# Mutating a nanobody against ribosomal protein eS24

The target is small ribosomal subunit protein eS24 from Thermoplasma volcanium.

Target sequence: MVELVITEKRDNPILKRKELKYTLKFENARTPSREEIKEIIAKHEGAQKELIIVESNKQLTGKHEIVGYTKIYQDKASAMLYEPDYELIRNGLKQKEAK

Starting nanobody, numbered sequentially along the chain: EVQLVESGGGLVQPGRSLTLSCAASGFTSYKNVVGWYRQAPGKQRELVAAIKRVLIYYADSVKGRFTISRDNAKNSIYLQMNSLRPEDTALYYCAKVDEQRGGGGPYHNKPYWGQGTQVTVSS

A model of the two together, with the target as the first chain:
Amino acid sequence: MVELVITEKRDNPILKRKELKYTLKFENARTPSREEIKEIIAKHEGAQKELIIVESNKQLTGKHEIVGYTKIYQDKASAMLYEPDYELIRNGLKQKEAK
Amino acid sequence: EVQLVESGGGLVQPGRSLTLSCAASGFTSYKNVVGWYRQAPGKQRELVAAIKRVLIYYADSVKGRFTISRDNAKNSIYLQMNSLRPEDTALYYCAKVDEQRGGGGPYHNKPYWGQGTQVTVSS
């Protein structure tokens, strides 16, 4: 049972994205994975999972809570433009390059 | 310190061309997004064209009319604007958007802006 609480939501039209700060509460549950967090945010925001970049999740010491930061792009082109390669690879928008 | 200086704006008739230039100092070019935004009166600043490595982006409203290019030897970015229309009237800004460093927060990816150069397309 995971509860999402959005603590801040900002539109950033310059970078063609929304920026979310949130807390996840998972009392009596295991720590959610990055993919599970993407799914929760996608449902809550009505967004495509592929456009969601989960940037950070910091579990609070001694709590079943994560404080997180996530970006939701307007389209794939915007994500490709503004995100560094390691985030694109980690989020499945770009393949690892040979060598 | 990053400095961006735009030039090449002016008043032109519809259908004419202009070339905007941006002289840049103090930035590394291939990992950063560099390009052009514009802001018309009463509207939000919008992305017009950008380069990141080999990736080139154009807004739909300018595809086929505008061409962005880069001269690394001169640390300069250019915007060739052909077939100008009255709706292209705006203050045009050269911009650099740094690659994100480390964990989250609202302040990473902050753009660096020049002062802007005015483009006015009118009869």

All structures and binding effects here come from computation, not measurement.

## Mutant 1: V33Y+K52F+R53H+V97L

The V33Y+K52F+R53H+V97L variant is predicted to bind far less avidly than the starting design. Originally, binder Lys52 hydrogen-bonds to the target backbone at Met80, Leu81 and Glu83, and binder Arg53 pairs with target Asp85. The two valines cover target Leu15, Leu81 and Tyr82 between them. The mutant cannot be placed reliably, so we can only infer that lost polar bonds or crowding are responsible.

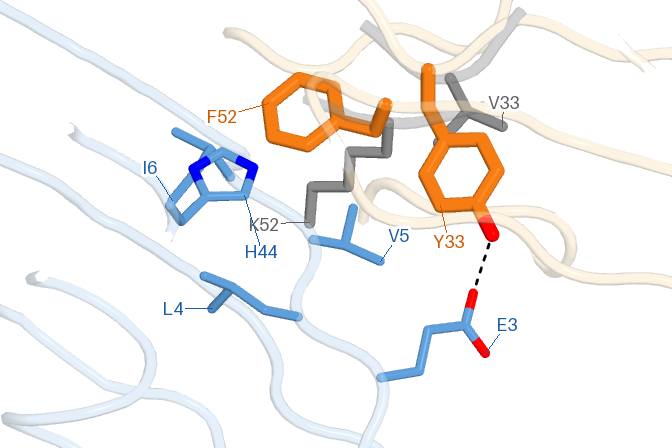
K52F and V33Y are shown with target Glu3 to Ile6 and His44, the old binder overlaid on the new pose, with old side chains gray, new ones orange and target residues blue. Only one of the repeated predictions is pictured each time, with dashes for its possible hydrogen bonds; the discussion ignores those that don't recur across predictions.

## Mutant 2: E99I

E99I, in CDR3, favors binding in the prediction. The glutamate lies against target Pro84, whereas the isoleucine rests on target Tyr82. A hydrocarbon side chain probably suits this nonpolar patch better than a carboxylate, which is costly to strip of water. This becomes the running best.

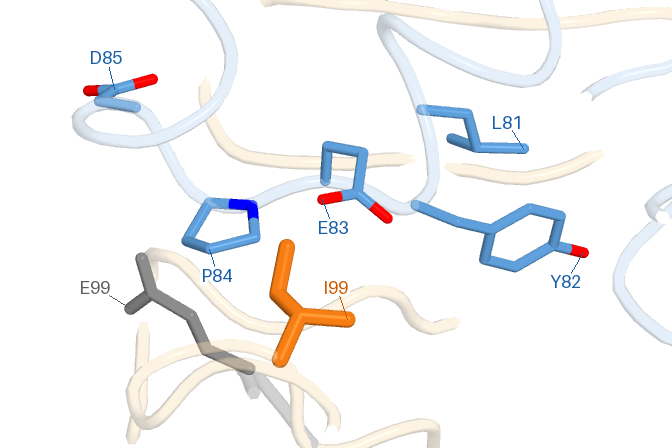
E99I is shown with target residues Leu81 to Asp85.

## Mutant 3: H108Y

The H108Y variant's computed affinity is about unchanged. The CDR3 histidine only grazes target Arg17, and tyrosine similarly brushes Leu15 and Arg17, so neither ring seems to contribute much. New contacts elsewhere, including binder Tyr57 with target Lys16, bring no net benefit, and His108 stays.

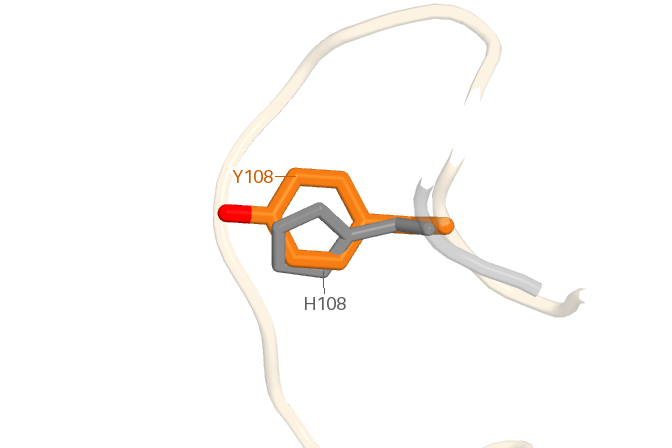
H108Y is shown with no target residue near enough to draw.

## Mutant 4: K52V+I99F+G102V+G103K

For K52V+I99F+G102V+G103K, the predicted change in binding is a large decrease, with no dependable pose. Valine cannot replace the hydrogen bonds from binder Lys52 to the target backbone. CDR3 also gains bulk at position 99 and loses two flexible glycines that skim target Tyr86 and Glu55, so the blame cannot be assigned.

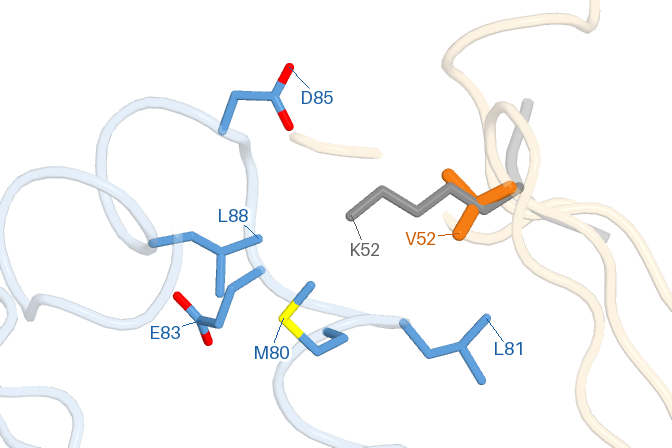
K52V is shown with target Met80, Leu81, Glu83, Asp85 and Leu88.

## Mutant 5: Y57K

After Y57K, the nanobody is expected to bind as before. This CDR2 lysine keeps the tyrosine's contacts with target Ala77 and Leu81 and adds a salt bridge to Asp75. Surface ion pairs often do little more than repay their desolvation, which may be the case here. The mutation is not kept.

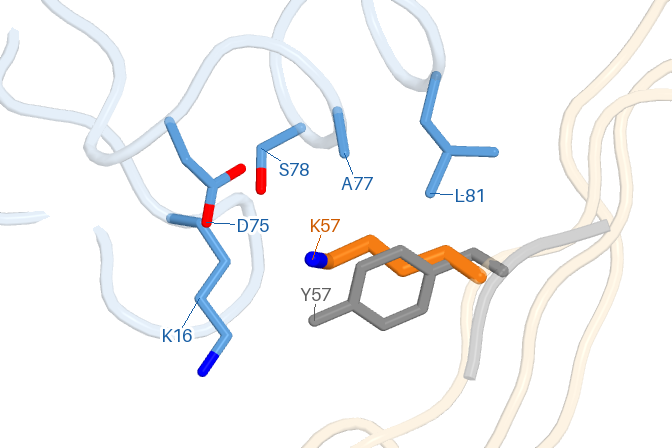
Y57K is shown with target Lys16, Asp75, Ala77, Ser78 and Leu81.

## Mutant 6: K52R+Y57L+G103P

Per the model, K52R+Y57L+G103P probably leaves affinity unaltered. Binder Arg52 bonds to the same stretch of target backbone as lysine, Leu57 retains contact with target Ala77 and Leu81, and the proline merely skims target Tyr86. As the pose shifts, binder Gln100 gains contacts while Ala50 and Leu55 lose some. The running best still carries only E99I.

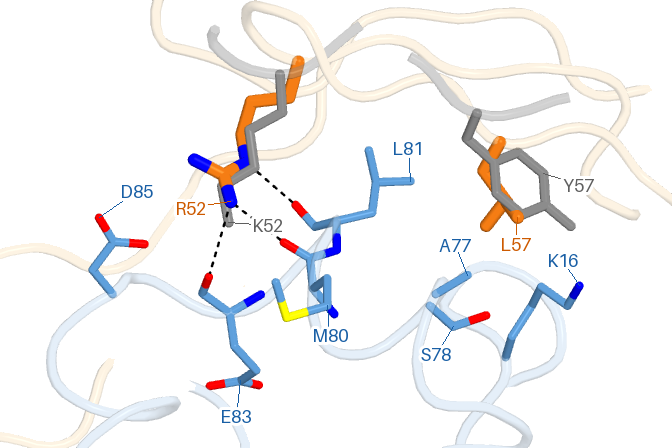
K52R and Y57L are shown with target residues including Ala77, Met80, Leu81 and Glu83.

## Mutant 7: V33A+K52V+R101Y+P111Y

The V33A+K52V+R101Y+P111Y variant is expected to bind much less avidly than the running best. No trustworthy complex emerges. Binder Arg101 and Pro111 have little contact to lose, so plausible causes are the missing donor at position 52 and a smaller side chain over target Leu81 and Tyr82, although the added tyrosines could also interfere.

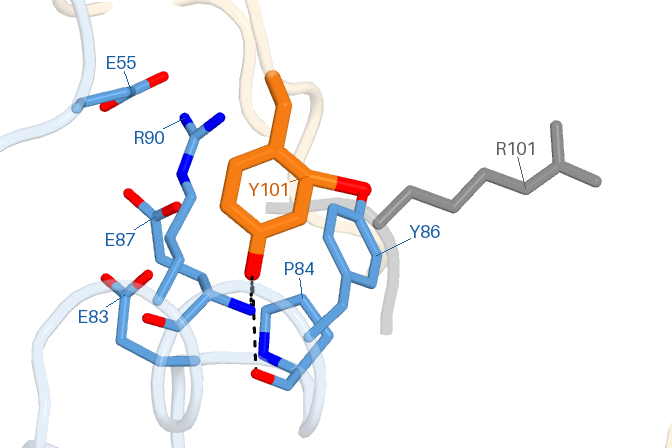
R101Y is shown with target residues including Pro84, Tyr86 and Glu87, the old binder overlaid on the new pose.

## Mutant 8: V33I+L55I+N109Y

V33I+L55I+N109Y strongly disfavors modelled binding, and the pose becomes uncertain. In the running best, binder Val33 and Leu55 both meet target Leu81, and binder Asn109 hydrogen-bonds to target Arg17. Even conservative changes in shape may upset the fit around Leu81, but their effect cannot be separated from the tyrosine's.

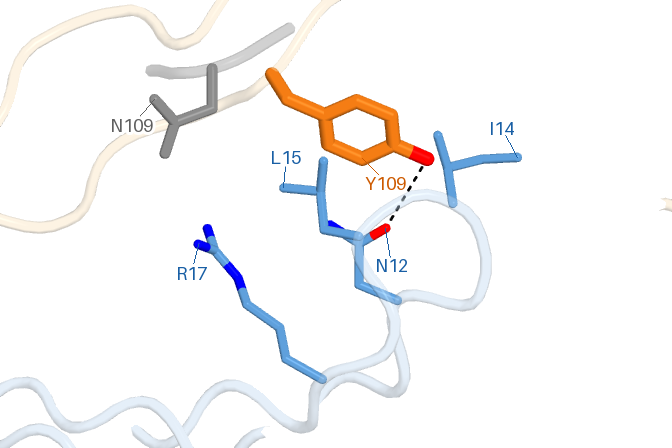
N109Y is shown with target Asn12, Ile14, Leu15 and Arg17.

## Mutant 9: K52R+L55I+I99Y+N109Y

The K52R+L55I+I99Y+N109Y variant's predicted affinity falls sharply. Binder Arg52 adds a salt bridge to target Asp85, and the tyrosines hydrogen-bond to target Glu55, Lys71 and Asn12. However, the mutated positions give up packing against target Met80 and Tyr82 and the bond to Arg17. These exchanges do not readily explain so large a loss.

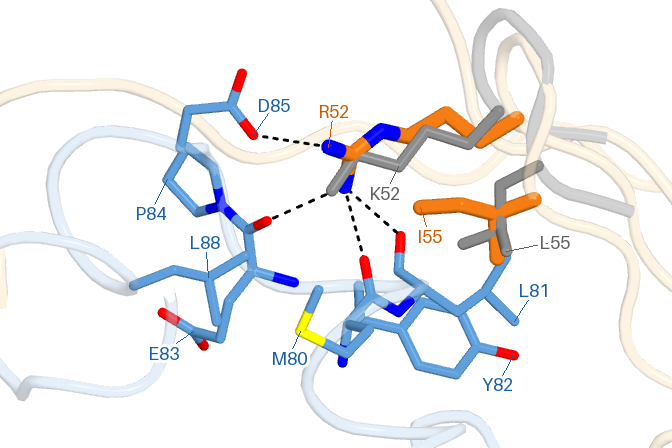
K52R and L55I are shown with target Met80 to Asp85 and Leu88.

## Mutant 10: K52R+N109L+P111F

After K52R+N109L+P111F, the nanobody is predicted to bind far more tightly. Binder Arg52 preserves the backbone bonds. In CDR3, Leu109 trades the hydrogen bond to target Arg17 for packing against Leu15 and Tyr82, while binder Phe111 covers target Ile14 and Leu15, where proline hardly reached.

The pose shifts, and framework Leu47 forms a main-chain hydrogen bond with target Pro13, although binder Val33 and Val97 lose their packing against target Tyr82. Fuller burial of the target's hydrophobic loop is a reasonable explanation, but no mutation is tested alone. All three join the running best.

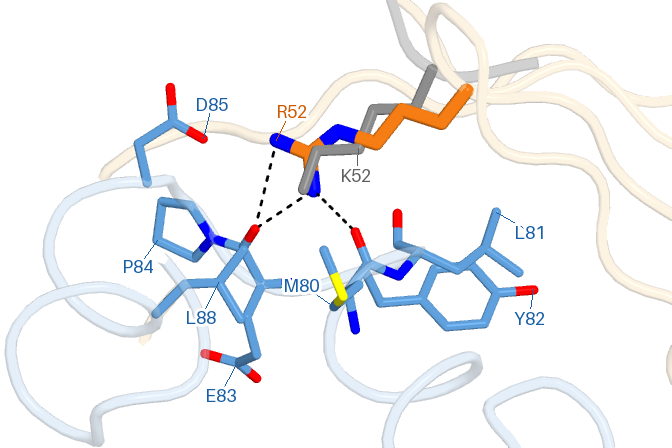
K52R is shown with target Met80 to Asp85 and Leu88.

## Mutant 11: Y30S+Y57L+P106T+K110Y

Per the model, Y30S+Y57L+P106T+K110Y probably lowers affinity. Binder positions 30 and 110 make no lasting contact before or after. Position 57 loses target Lys16, position 106 loses target Glu55, and the salt bridge from binder Arg53 to target Asp85 disappears. Together these losses may outweigh the gains elsewhere.

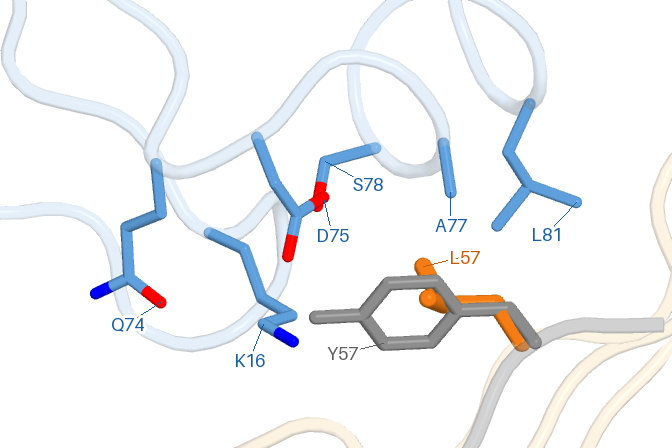
Y57L is shown with target residues including Lys16, Ala77, Ser78 and Leu81.

## Mutant 12: L55V+Y57K+R101Y+P106Y

For L55V+Y57K+R101Y+P106Y, the computed change in binding is a slight increase. Binder Val55 adds target Ala77 to its contacts with Met80 and Leu81. Binder Lys57 leaves target Lys16 but hydrogen-bonds to Gln74 and pairs with Asp75. In CDR3, position 101 moves from target Tyr86 to Pro84, and position 106 lets go of target Glu55.

A better CDR2 fit may contribute, though Y57K alone was neutral in an earlier background. All four mutations are carried forward.

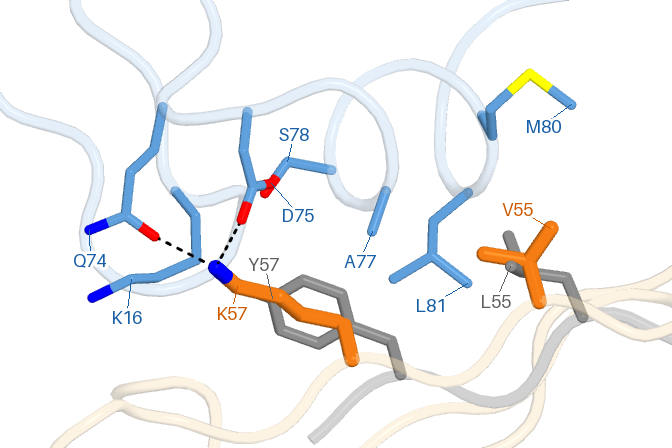
Y57K and L55V are shown with target residues including Gln74, Asp75, Ala77, Met80 and Leu81.

## Mutant 13: R52M+I99L+G105L+Y107I

The R52M+I99L+G105L+Y107I variant is predicted to bind far less avidly than the running best, and finds no convincing orientation. Methionine cannot supply arginine's hydrogen bonds or its salt bridge to target Asp85. Binder Tyr107 may matter too, since it bonds to target Lys71 and Glu83 and lies against Pro84, Tyr86 and Glu87. The two leucines further confound the picture.

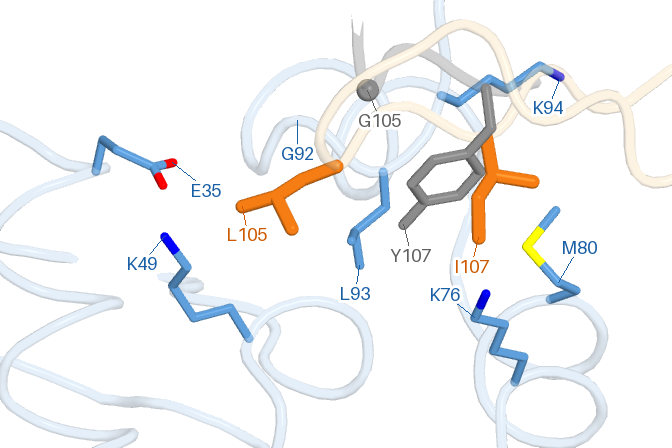
Y107I and G105L are shown with target residues including Lys76, Met80 and Leu93, the old binder overlaid on the new pose.

## Mutant 14: V55I+V97W+I99L+Y107R

V55I+V97W+I99L+Y107R heavily disfavors predicted binding. Binder Trp97 reaches target Leu81 and Tyr82, but the pose shifts: binder Val33 loses both residues, and framework Tyr37 no longer rests on target Ile14. Binder Arg107 keeps none of the tyrosine's contacts. The bulky indole may be gaining its place at its neighbors' expense.

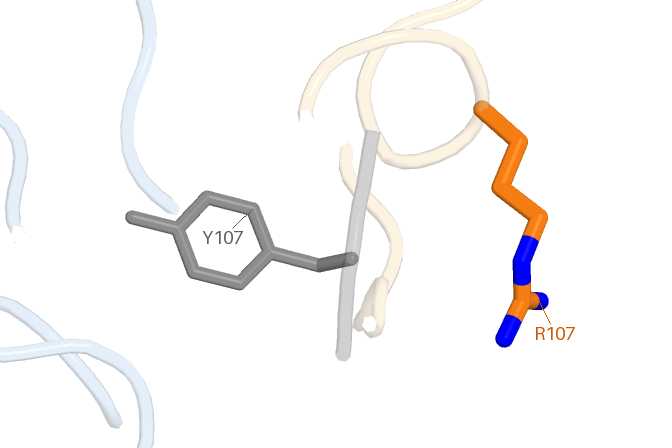
Y107R is shown with the old binder overlaid on the new pose and no target residue near enough to draw.

## Mutant 15: L109F

The L109F variant's modelled affinity is maintained. Phenylalanine meets target Leu15 and Tyr82 just as leucine does, with some rearrangement of CDR2 contacts. The site appears to accept either hydrophobic shape, and Leu109 stays.

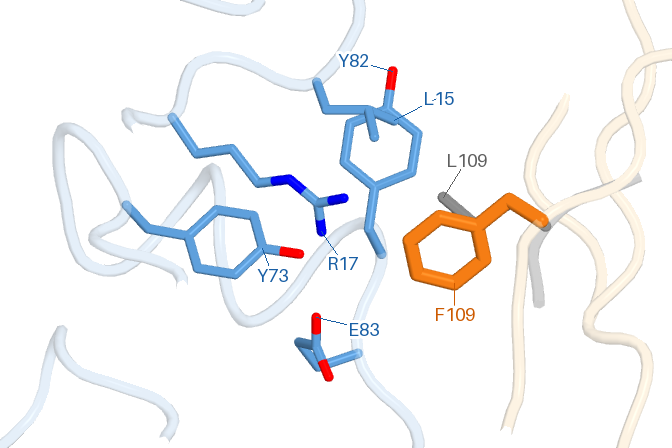
L109F is shown with target Leu15, Arg17, Tyr73, Tyr82 and Glu83.

## Mutant 16: R53N

For R53N, the prediction is essentially no change in binding. Binder Arg53 pairs with target Asp85 but also sits near the positive charge of target Lys94, whereas asparagine engages neither. Removing an attraction and a repulsion together may cancel out. Arg53 is retained.

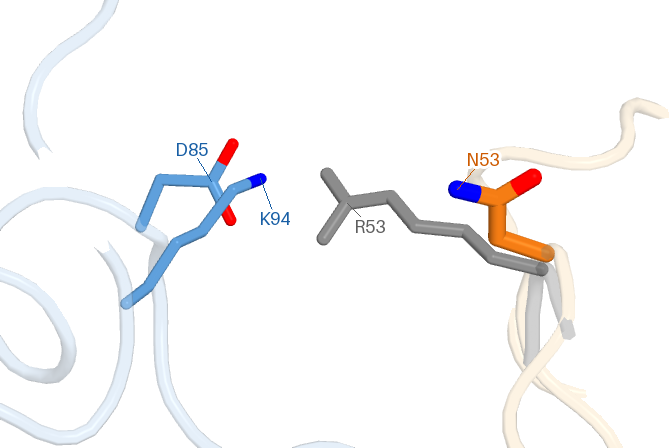
R53N is shown with target Asp85 and Lys94.

## Mutant 17: R52M+Y101S+Y107Q

After R52M+Y101S+Y107Q, the nanobody is expected to bind much more loosely. Binder Met52 only brushes target Met80 and Leu81, and the serine loses target Pro84. Binder Gln107 hydrogen-bonds to target Arg17, Glu55, Lys71 and Tyr82 but lacks the ring's packing. Those bonds apparently cannot offset the combined losses.

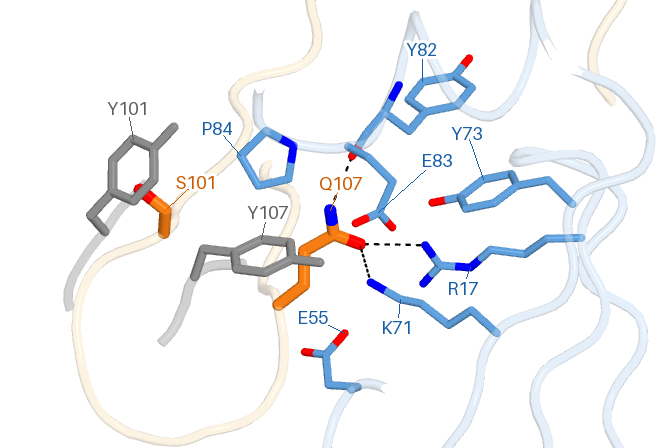
Y107Q and Y101S are shown with target residues including Arg17, Glu55, Lys71, Tyr82 and Pro84.

## Mutant 18: I99Y

Per the model, I99Y probably reduces affinity. Tyrosine keeps isoleucine's contacts with target Glu83 and Pro84 and adds bonds to the backbone of Leu81 and Tyr82. Yet binder Tyr107 loses its packing against target Glu83 and Glu87, suggesting that the two rings compete for room. Ile99 stays.

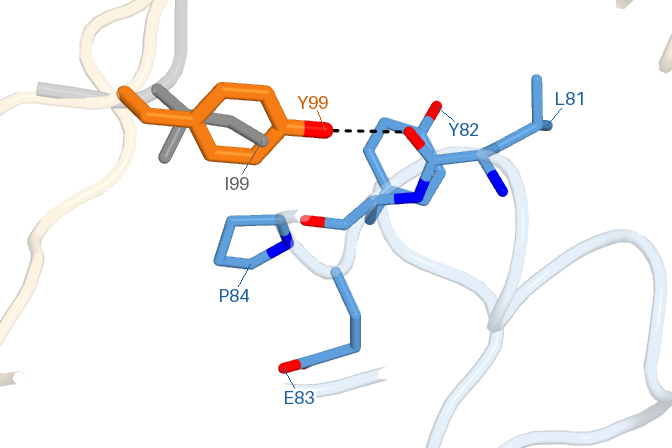
I99Y is shown with target residues Leu81 to Pro84.

## What the target wants

The best design is mutant 12, which carries K52R+L55V+Y57K+E99I+R101Y+P106Y+N109L+P111F and is predicted to bind far better than the start.

Final sequence: EVQLVESGGGLVQPGRSLTLSCAASGFTSYKNVVGWYRQAPGKQRELVAAIRRVVIKYADSVKGRFTISRDNAKNSIYLQMNSLRPEDTALYYCAKVDIQYGGGGYYHLKFYWGQGTQVTVSS

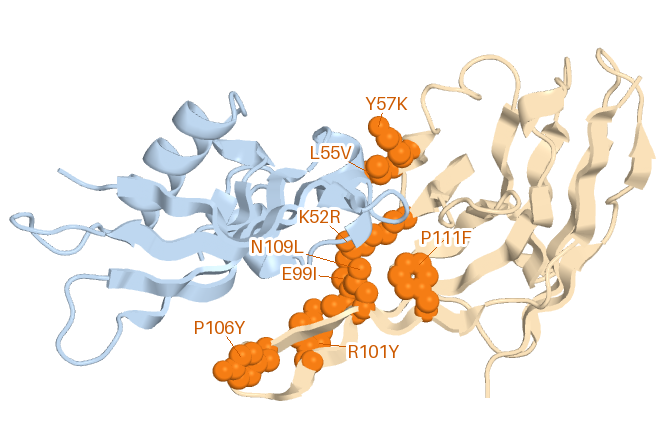
The final complex is shown with the target pale blue, the binder pale orange and the mutated side chains as orange spheres.

The predictions favor hydrophobic cover for target Ile14, Leu15, Leu81 and Tyr82. The binder supplies it with Phe111, leucine or phenylalanine at 109, Val33, Ala50 and Val55, supported by framework Tyr37, Arg45 and Trp113. They also favor a long, positively charged donor at binder position 52, arginine or lysine, facing the target backbone at Met80, Leu81 and Glu83. Around target Pro84, binder position 99 does better with isoleucine than with glutamate or tyrosine, and Tyr107 appears worth keeping.

Every mutant with a nonpolar residue at binder position 52, isoleucine at 55, tyrosine at 109, or a replacement for Val33 or Tyr107 is predicted to bind far worse, although each carries other mutations too. Salt bridges from positions 53 and 57 seem to add little on their own. The predictions argue against adding bulk or hydrogen bonds where they displace existing packing.